# Substitutions in an antibody Fv against an SCP-2 sterol transfer family protein

An arginine projecting from a helix, among phenylalanine, leucine and methionine side chains, marked the site on the target, an SCP-2 sterol transfer family protein from Larsenimonas. All structures and effects reported here were computed, not measured.

Target sequence: MKLRFVLWMLGQLLKRAWRRQPEFRDAVAEKGPLHFGIGLEDLSVARHYHLHADGVEAGEGLPISTQLELRFRDADAAVAFLKRPSPRHFREALMSHRLRVVGDVARLDTLQALLRYLRR

Starting binder: VH: QVQLKQSGAELMKPGASVKISCKATGYSFILNSFEWVKQRPGHGLEWIGEIWITWDDTNYNEKFKGKATLTADTSSNTAYMQLSSLTSEDSAVYYCARSVLLFSPNGQVFQIKFWGQGTSVTVSS VL: DIQLTQSPASLSASVGETVTITCRASGNIGNRLAWYQQKQGKSPQLLVYNANILLDGVPSRFSGSGSGTQYSLKINSLQPEDFGNYYCQHDDIYPTTFGGGTKLELK

Predicted structure:
Amino acid sequence: MKLRFVLWMLGQLLKRAWRRQPEFRDAVAEKGPLHFGIGLEDLSVARHYHLHADGVEAGEGLPISTQLELRFRDADAAVAFLKRPSPRHFREALMSHRLRVVGDVARLDTLQALLRYLRR
Amino acid sequence: QVQLKQSGAELMKPGASVKISCKATGYSFILNSFEWVKQRPGHGLEWIGEIWITWDDTNYNEKFKGKATLTADTSSNTAYMQLSSLTSEDSAVYYCARSVLLFSPNGQVFQIKFWGQGTSVTVSS
Amino acid sequence: DIQLTQSPASLSASVGETVTITCRASGNIGNRLAWYQQKQGKSPQLLVYNANILLDGVPSRFSGSGSGTQYSLKINSLQPEDFGNYYCQHDDIYPTTFGGGTKLELK
């Protein structure tokens, strides 16, 4: 319930950043495209996000085309991280096995760089 | 391959401050962190803290709060540590280091792997 | 803070011998334990992470084991280049801490 809303809101925040921040559009054009997903290990709740030069799309699930997935052990772990994302919290979630990264790990630097624009 | 180059040895007087630099070259920017470690004979290795330069986020060992200040320059990929109010207890070799994301059967771990050459600080009376 | 107690503090051994170094944590660290080698005048080098995973490029004569609060590094058939200092490190909770070290010397 709460995780579905948080993941939906992330999509809205990414779309807003794309509309309102020229620097975010420039960063996506330079560093992207990026297709990533966030969800639970059992995939009962998951969303994917596609950032590219022409805009931002989001949808339910984790399609095979995603380059990078953040998979959380349970909804509480996911909400806790997504409400206060930081490198420290990312490391803590990884080290406690509450978070697992799947796919192209090198794209994680791109994700980090682009999510910074959501702090506004 | 990631390489870390630290500034040279320092001879300091008690009460002074010193600033040590650590420049990273080569590819590995996952979360872009720098760790700092103190080594004295008889005391082993002590973790001082870390800085996440892209986020300007720091985390200190409580033992070194007030003693060490971590800063960075993202444009030059250089981290800095300032030690204040130097005493003989601060005489040590100081390392900068970087962690990497490594995989395990249970997920990923964030592990110190790349170390600078060390910077010797000597505080004379 | 989690304290790591290494034993022995020093160890003398001959080339070809098998040695074991232990590291005891003051609390459960969930296999978040690493082993480093440091030769005289050099920086530490990562050997093992997550208790038992050998870093690529480290000789297979090194192995790590353990769980909970008890961990070991085993070196089979010691070679001349294996002499030096060994440290364990945990990274389960802040602050990360190191063991006191074990000096491995040629007998």

Binder residues carry the prefix H: (heavy chain) or L: (light chain), and target residues have none. Numbering is sequential along each chain and follows no antibody scheme. Initially that arginine, Arg91, formed salt bridges with H:Glu50 and L:Asp91. Each round modified the best design so far, termed the incumbent.

## Round 1

Once L:arginine 32 was changed to alanine, the predicted interaction remained about as strong as the incumbent's. This CDR-L1 arginine had rested against Met95 and His97, hydrogen bonding to His97 and the Met95 backbone, whereas alanine only grazed Met95. Those bonds appeared dispensable, but the substitution was not kept.

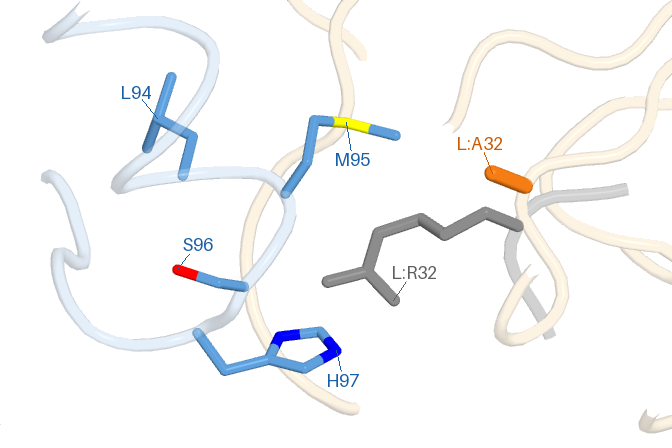
L:arginine 32 (gray) to alanine (orange), with target Leu94, Met95, Ser96 and His97 in blue. Dashes in these pictures mark polar contacts in a single prediction; a bond that most other predictions lack is treated as absent in the text.

## Round 2

The H:aspartate 57 to glutamate substitution was roughly neutral for predicted affinity. In CDR-H2, a salt bridge to Arg88 gave way to glancing contact with Ser86, Pro87 and Arg88. The longer acid thus kept the charge but lost the pairing, apparently at little cost. The incumbent stood.

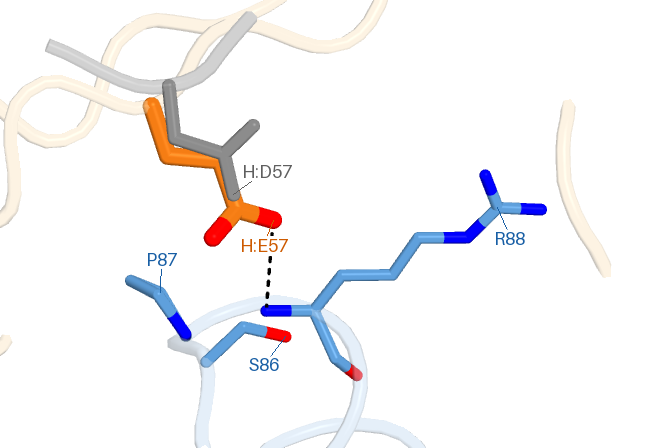
H:aspartate 57 to glutamate, with target Ser86, Pro87 and Arg88.

## Round 3

H:leucine 31 to valine with H:glycine 107 to histidine gave a binder predicted to be on par with the incumbent, which was retained. In CDR-H1, valine lost leucine's packing against Phe90 and its backbone hydrogen bonds to Asp109 and Gln112. New contacts may have compensated: the CDR-H3 histidine met His97, H:Phe29 met Ala106 and Asp109, and H:Phe103 met Val105.

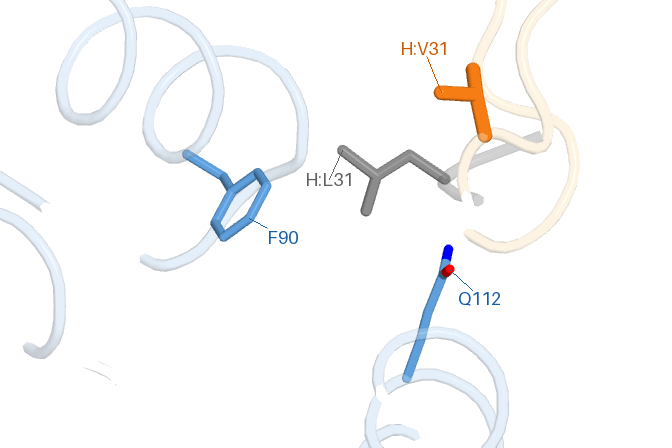
H:leucine 31 to valine, with target Phe90 and Gln112.

## Round 4

The result of L:proline 95 to glycine was improved predicted binding, and the variant became the incumbent. Neither residue made sustained target contact from this CDR-L3 position. Elsewhere, L:Arg32 lost its hydrogen bonds and L:Asp91 its packing against Met95. The contacts did not explain the gain, although glycine may have let the loop settle differently.

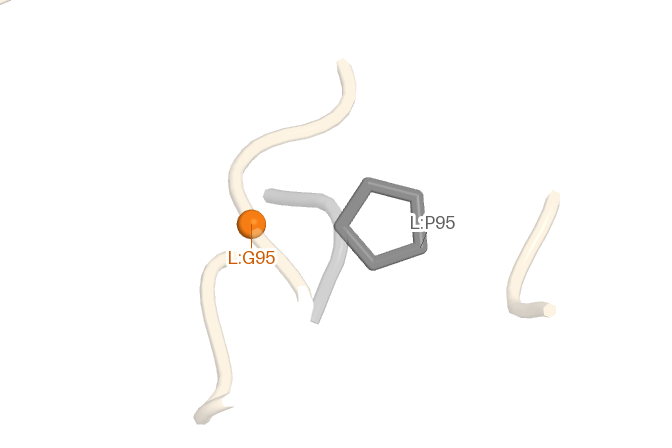
L:proline 95 to glycine, with no target residue near enough to draw.

## Round 5

Given H:tryptophan 52 to histidine and L:tyrosine 94 to aspartate, the design was expected to bind better, and both were carried forward. The smaller CDR-H2 ring stayed against Pro87 but left Arg88 and Arg91. L:Tyr94 had already lost its initial target contacts, and aspartate formed no lasting ones. Less bulk and more negative charge may have suited the arginine-bearing helix, but neither substitution was tested alone.

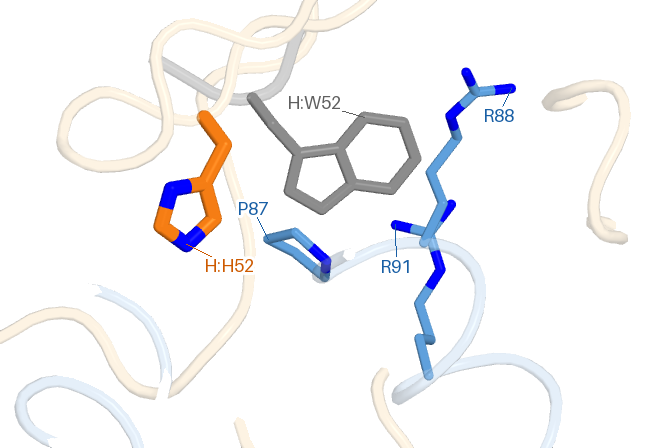
H:tryptophan 52 to histidine, with target Pro87, Arg88 and Arg91.

## Round 6

For the H:leucine 31 to methionine variant, modelled binding strength persisted, and the incumbent stayed. Methionine kept the Phe90 and Gln112 contacts and the backbone hydrogen bond to Asp109, exchanging Leu108 for Pro87, while H:Phe110 lost Leu94. Together with the earlier valine, this suggested that the position tolerated various nonpolar side chains.

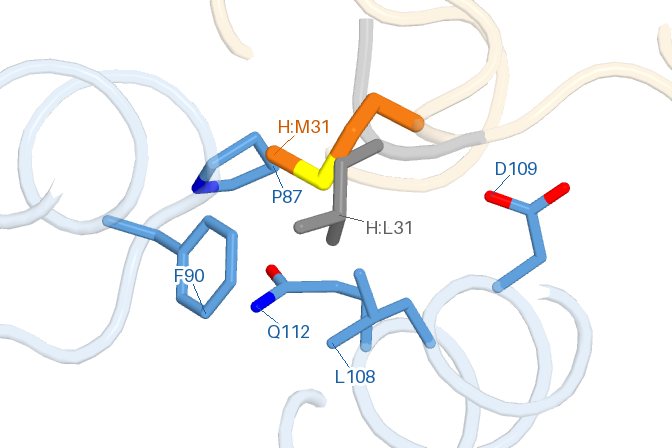
H:leucine 31 to methionine, with target Pro87, Phe90, Leu108, Asp109 and Gln112.

## Round 7

Once H:phenylalanine 29 to serine and H:threonine 54 to methionine were introduced, the predicted interaction was undermined, and both were discarded. Serine hydrogen bonded to Asp109, which phenylalanine had only brushed, and methionine replaced a backbone hydrogen bond to Arg116 with packing. H:Ile30 moved from Leu108 to Gln112, and H:Leu31 lost its Phe90 contact and Asp109 bond. CDR-H1 may have been unseated, though either substitution could have been responsible.

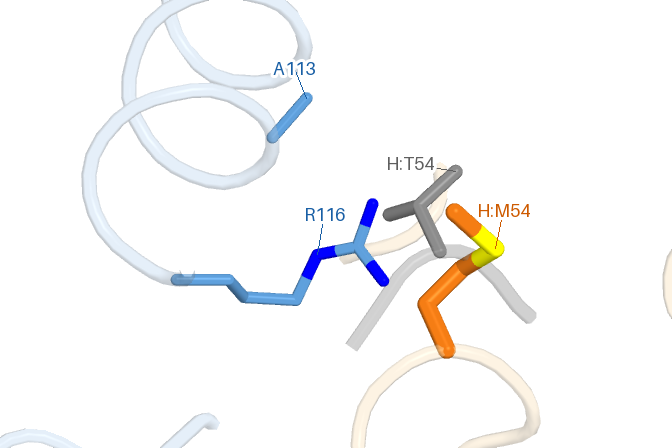
H:threonine 54 to methionine, with target Ala113 and Arg116.

## Round 8

The H:serine 99 to isoleucine and H:glutamine 111 to glutamate substitutions enhanced predicted affinity and entered the incumbent. Neither original CDR-H3 residue had engaged the target consistently. Isoleucine now lay against Arg91, and glutamate skimmed Met95.

Arg88 left H:Asn59 and gained salt bridges with H:Glu50 and L:Asp91, plus a hydrogen bond to the L:Asp92 backbone, while H:Leu31 lost Leu108 and Gln112. Better enclosure of both arginines plausibly accounted for the pair's benefit.

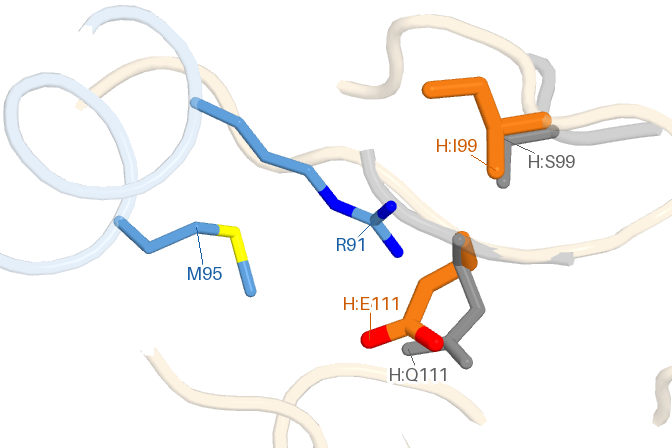
H:serine 99 to isoleucine and H:glutamine 111 to glutamate, with target Arg91 and Met95.

## Round 9

H:serine 28 to isoleucine yielded a binder predicted to be about equal to the incumbent, and it was not adopted. Serine had no stable target contact, and isoleucine only just reached Asp109. This CDR-H1 position seemed too peripheral for added nonpolar surface to matter.

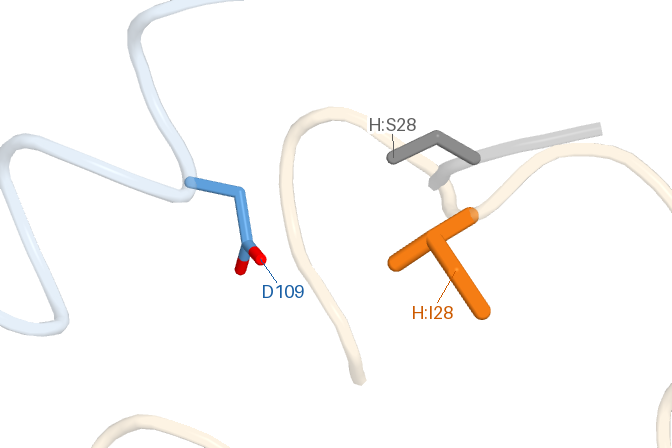
H:serine 28 to isoleucine, with target Asp109.

## Round 10

On balance, H:isoleucine 99 to glutamine with L:aspartate 91 to glycine left computed binding essentially unaffected and the incumbent in place. Glutamine still lay against Arg91 and added a hydrogen bond to it, while glycine gave up the salt bridges to Arg88 and Arg91. Arg88 also lost H:Glu50 and L:Asp92 but paired with H:Asp57, and Gln112 gained contacts with H:Leu31 and H:Trp55. The arginines appeared able to exchange polar partners.

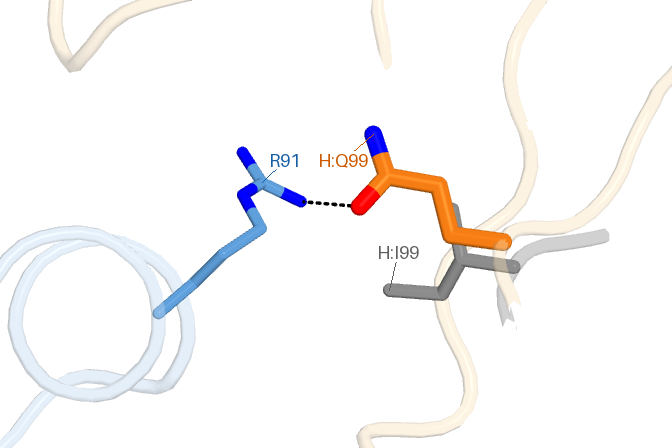
H:isoleucine 99 to glutamine, with target Arg91.

## Round 11

Given H:phenylalanine 110 to methionine, the design was expected to bind better, and it became the incumbent. This CDR-H3 residue kept its packing against Phe90, Arg91 and Leu94 and added a backbone hydrogen bond to Arg91. That arginine gained packing from L:Asp91 but lost salt bridges to H:Glu35 and H:Glu50. A flexible side chain may have fitted the helix better than a rigid ring, outweighing the lost charge pairs.

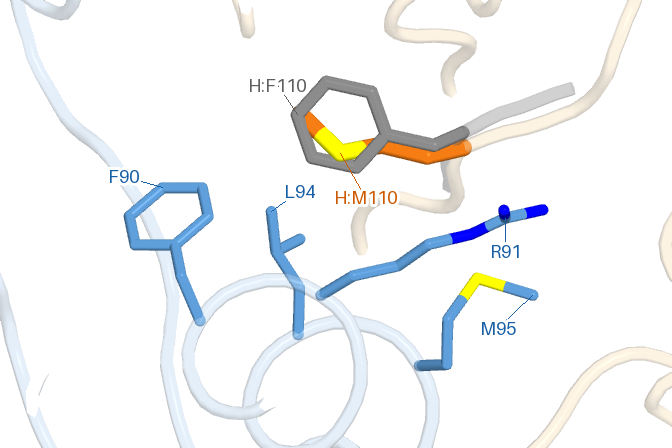
H:phenylalanine 110 to methionine, with target Phe90, Arg91, Leu94 and Met95.

## Round 12

For the variant combining H:leucine 101 to isoleucine and L:isoleucine 93 to valine, predicted binding strength shrank sharply, and neither was kept. H:Ile101 contacted Arg91 instead of Val105, which H:Phe103 took up. The shorter CDR-L3 valine retained His89 and Glu92 but lost Arg88 and the backbone hydrogen bond to Glu92.

The H:Met110 bond and L:Asp91 packing at Arg91 also disappeared, and H:Val109 left Met95. Although chemically conservative, the pair probably disturbed a close fit along this helix.

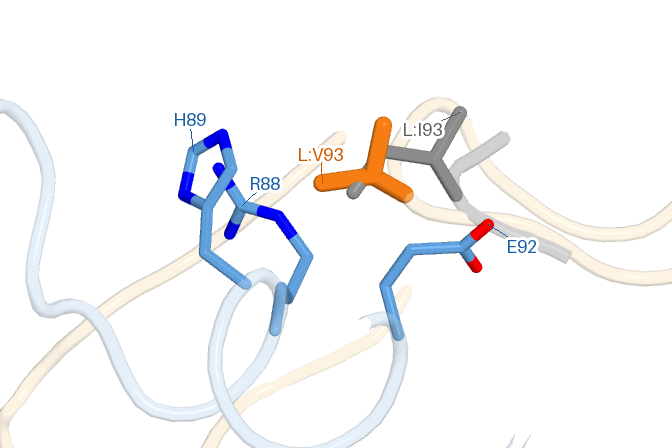
L:isoleucine 93 to valine, with target Arg88, His89 and Glu92.

## Round 13

Once H:tryptophan 55 was changed to phenylalanine, the modelled interaction weakened, so tryptophan stayed. The smaller CDR-H2 ring retained Pro87, Gln112 and Arg116 but lost Pro85, Ser86, Leu115 and Arg119, along with the backbone hydrogen bond to Arg119. H:Thr54 also left Ala113. The broad indole was probably needed to span the gap between the target's loop and helix.

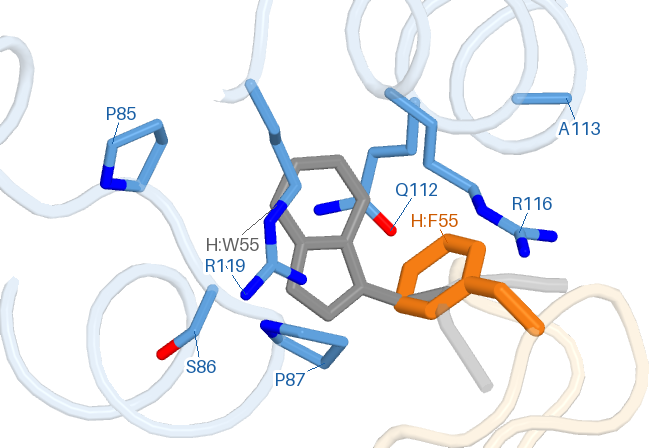
H:tryptophan 55 to phenylalanine, with target Pro85, Ser86, Pro87, Gln112, Ala113, Arg116 and Arg119.

## Round 14

The H:asparagine 32 to histidine and H:valine 109 to proline substitutions reduced predicted affinity and were dropped. Histidine, like asparagine, scarcely reached Asp109, while proline added Leu94 to valine's Met95 contact. Despite other gains, including an H:Glu50 salt bridge to Arg91, H:Thr54 left Ala113, H:Leu101 left Val105, and H:Gln108 lost its hydrogen bond to the Val101 backbone. Proline may have distorted CDR-H3, but its effect was not isolated.

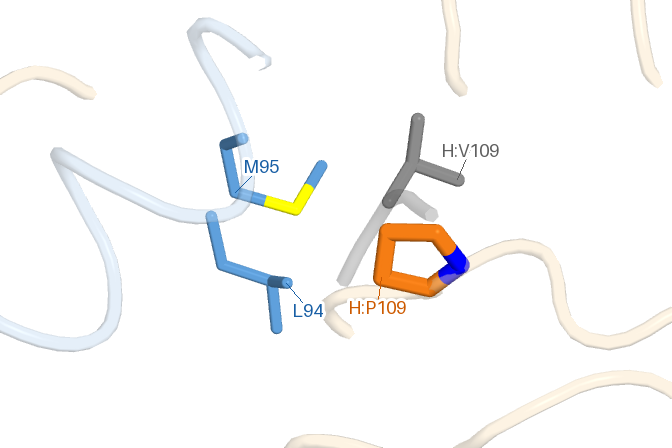
H:valine 109 to proline, with target Leu94 and Met95.

## Round 15

H:glutamate 111 to aspartate produced a binder predicted to be poorer than the incumbent, so glutamate was retained. Glutamate had only brushed Arg91 and Met95, whereas aspartate formed a salt bridge with the former and packed against the latter. Other contacts appeared too, but those with Ala113, Val105 and Val101 were lost as in round 14. Drawing the shorter acid toward Arg91 may have displaced the rest of CDR-H3.

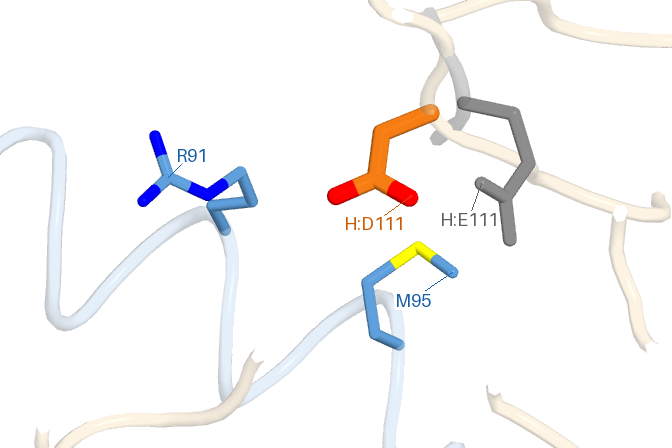
H:glutamate 111 to aspartate, with target Arg91 and Met95.

## Final design

The best design emerged from round 11. It had a confidently modelled interface and was predicted to bind far better than the start, from which it differed by H:His52, H:Ile99, H:Met110, H:Glu111, L:Asp94 and L:Gly95.

Final binder: VH: QVQLKQSGAELMKPGASVKISCKATGYSFILNSFEWVKQRPGHGLEWIGEIHITWDDTNYNEKFKGKATLTADTSSNTAYMQLSSLTSEDSAVYYCARIVLLFSPNGQVMEIKFWGQGTSVTVSS VL: DIQLTQSPASLSASVGETVTITCRASGNIGNRLAWYQQKQGKSPQLLVYNANILLDGVPSRFSGSGSGTQYSLKINSLQPEDFGNYYCQHDDIDGTTFGGGTKLELK

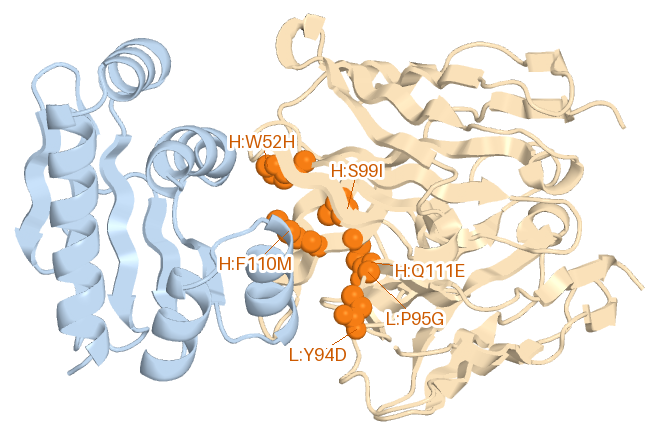
The final complex, with the target pale blue, the binder pale orange and side chains differing from the start as orange spheres.

## What the target wanted from a binder

The predictions favored close packing around Arg88 and Arg91, supported by acidic partners such as H:Glu50 and L:Asp91. Flexible, nonpolar H:Met110 covered Phe90, Arg91 and Leu94, with aliphatic H:Ile99, H:Val109 and L:Ile93 along the same helix. Toward Pro85 and Arg119, the large ring of H:Trp55 was preferred to phenylalanine. On the other flank, H:Leu101 supplied nonpolar contact with Val105, and polar H:Gln108 bonded to the Val101 backbone. Glycine was favored over proline at L:95, while H:28, H:31, H:57 and L:32 tolerated the replacements tried.

The predictions argued against shrinking H:Trp55 or shortening H:Glu111. They also disfavored H:Ser29 with H:Met54, H:His32 with H:Pro109, and especially H:Ile101 with L:Val93. An extra salt bridge to Arg91 was not favored when it came at the expense of contacts across the wider site.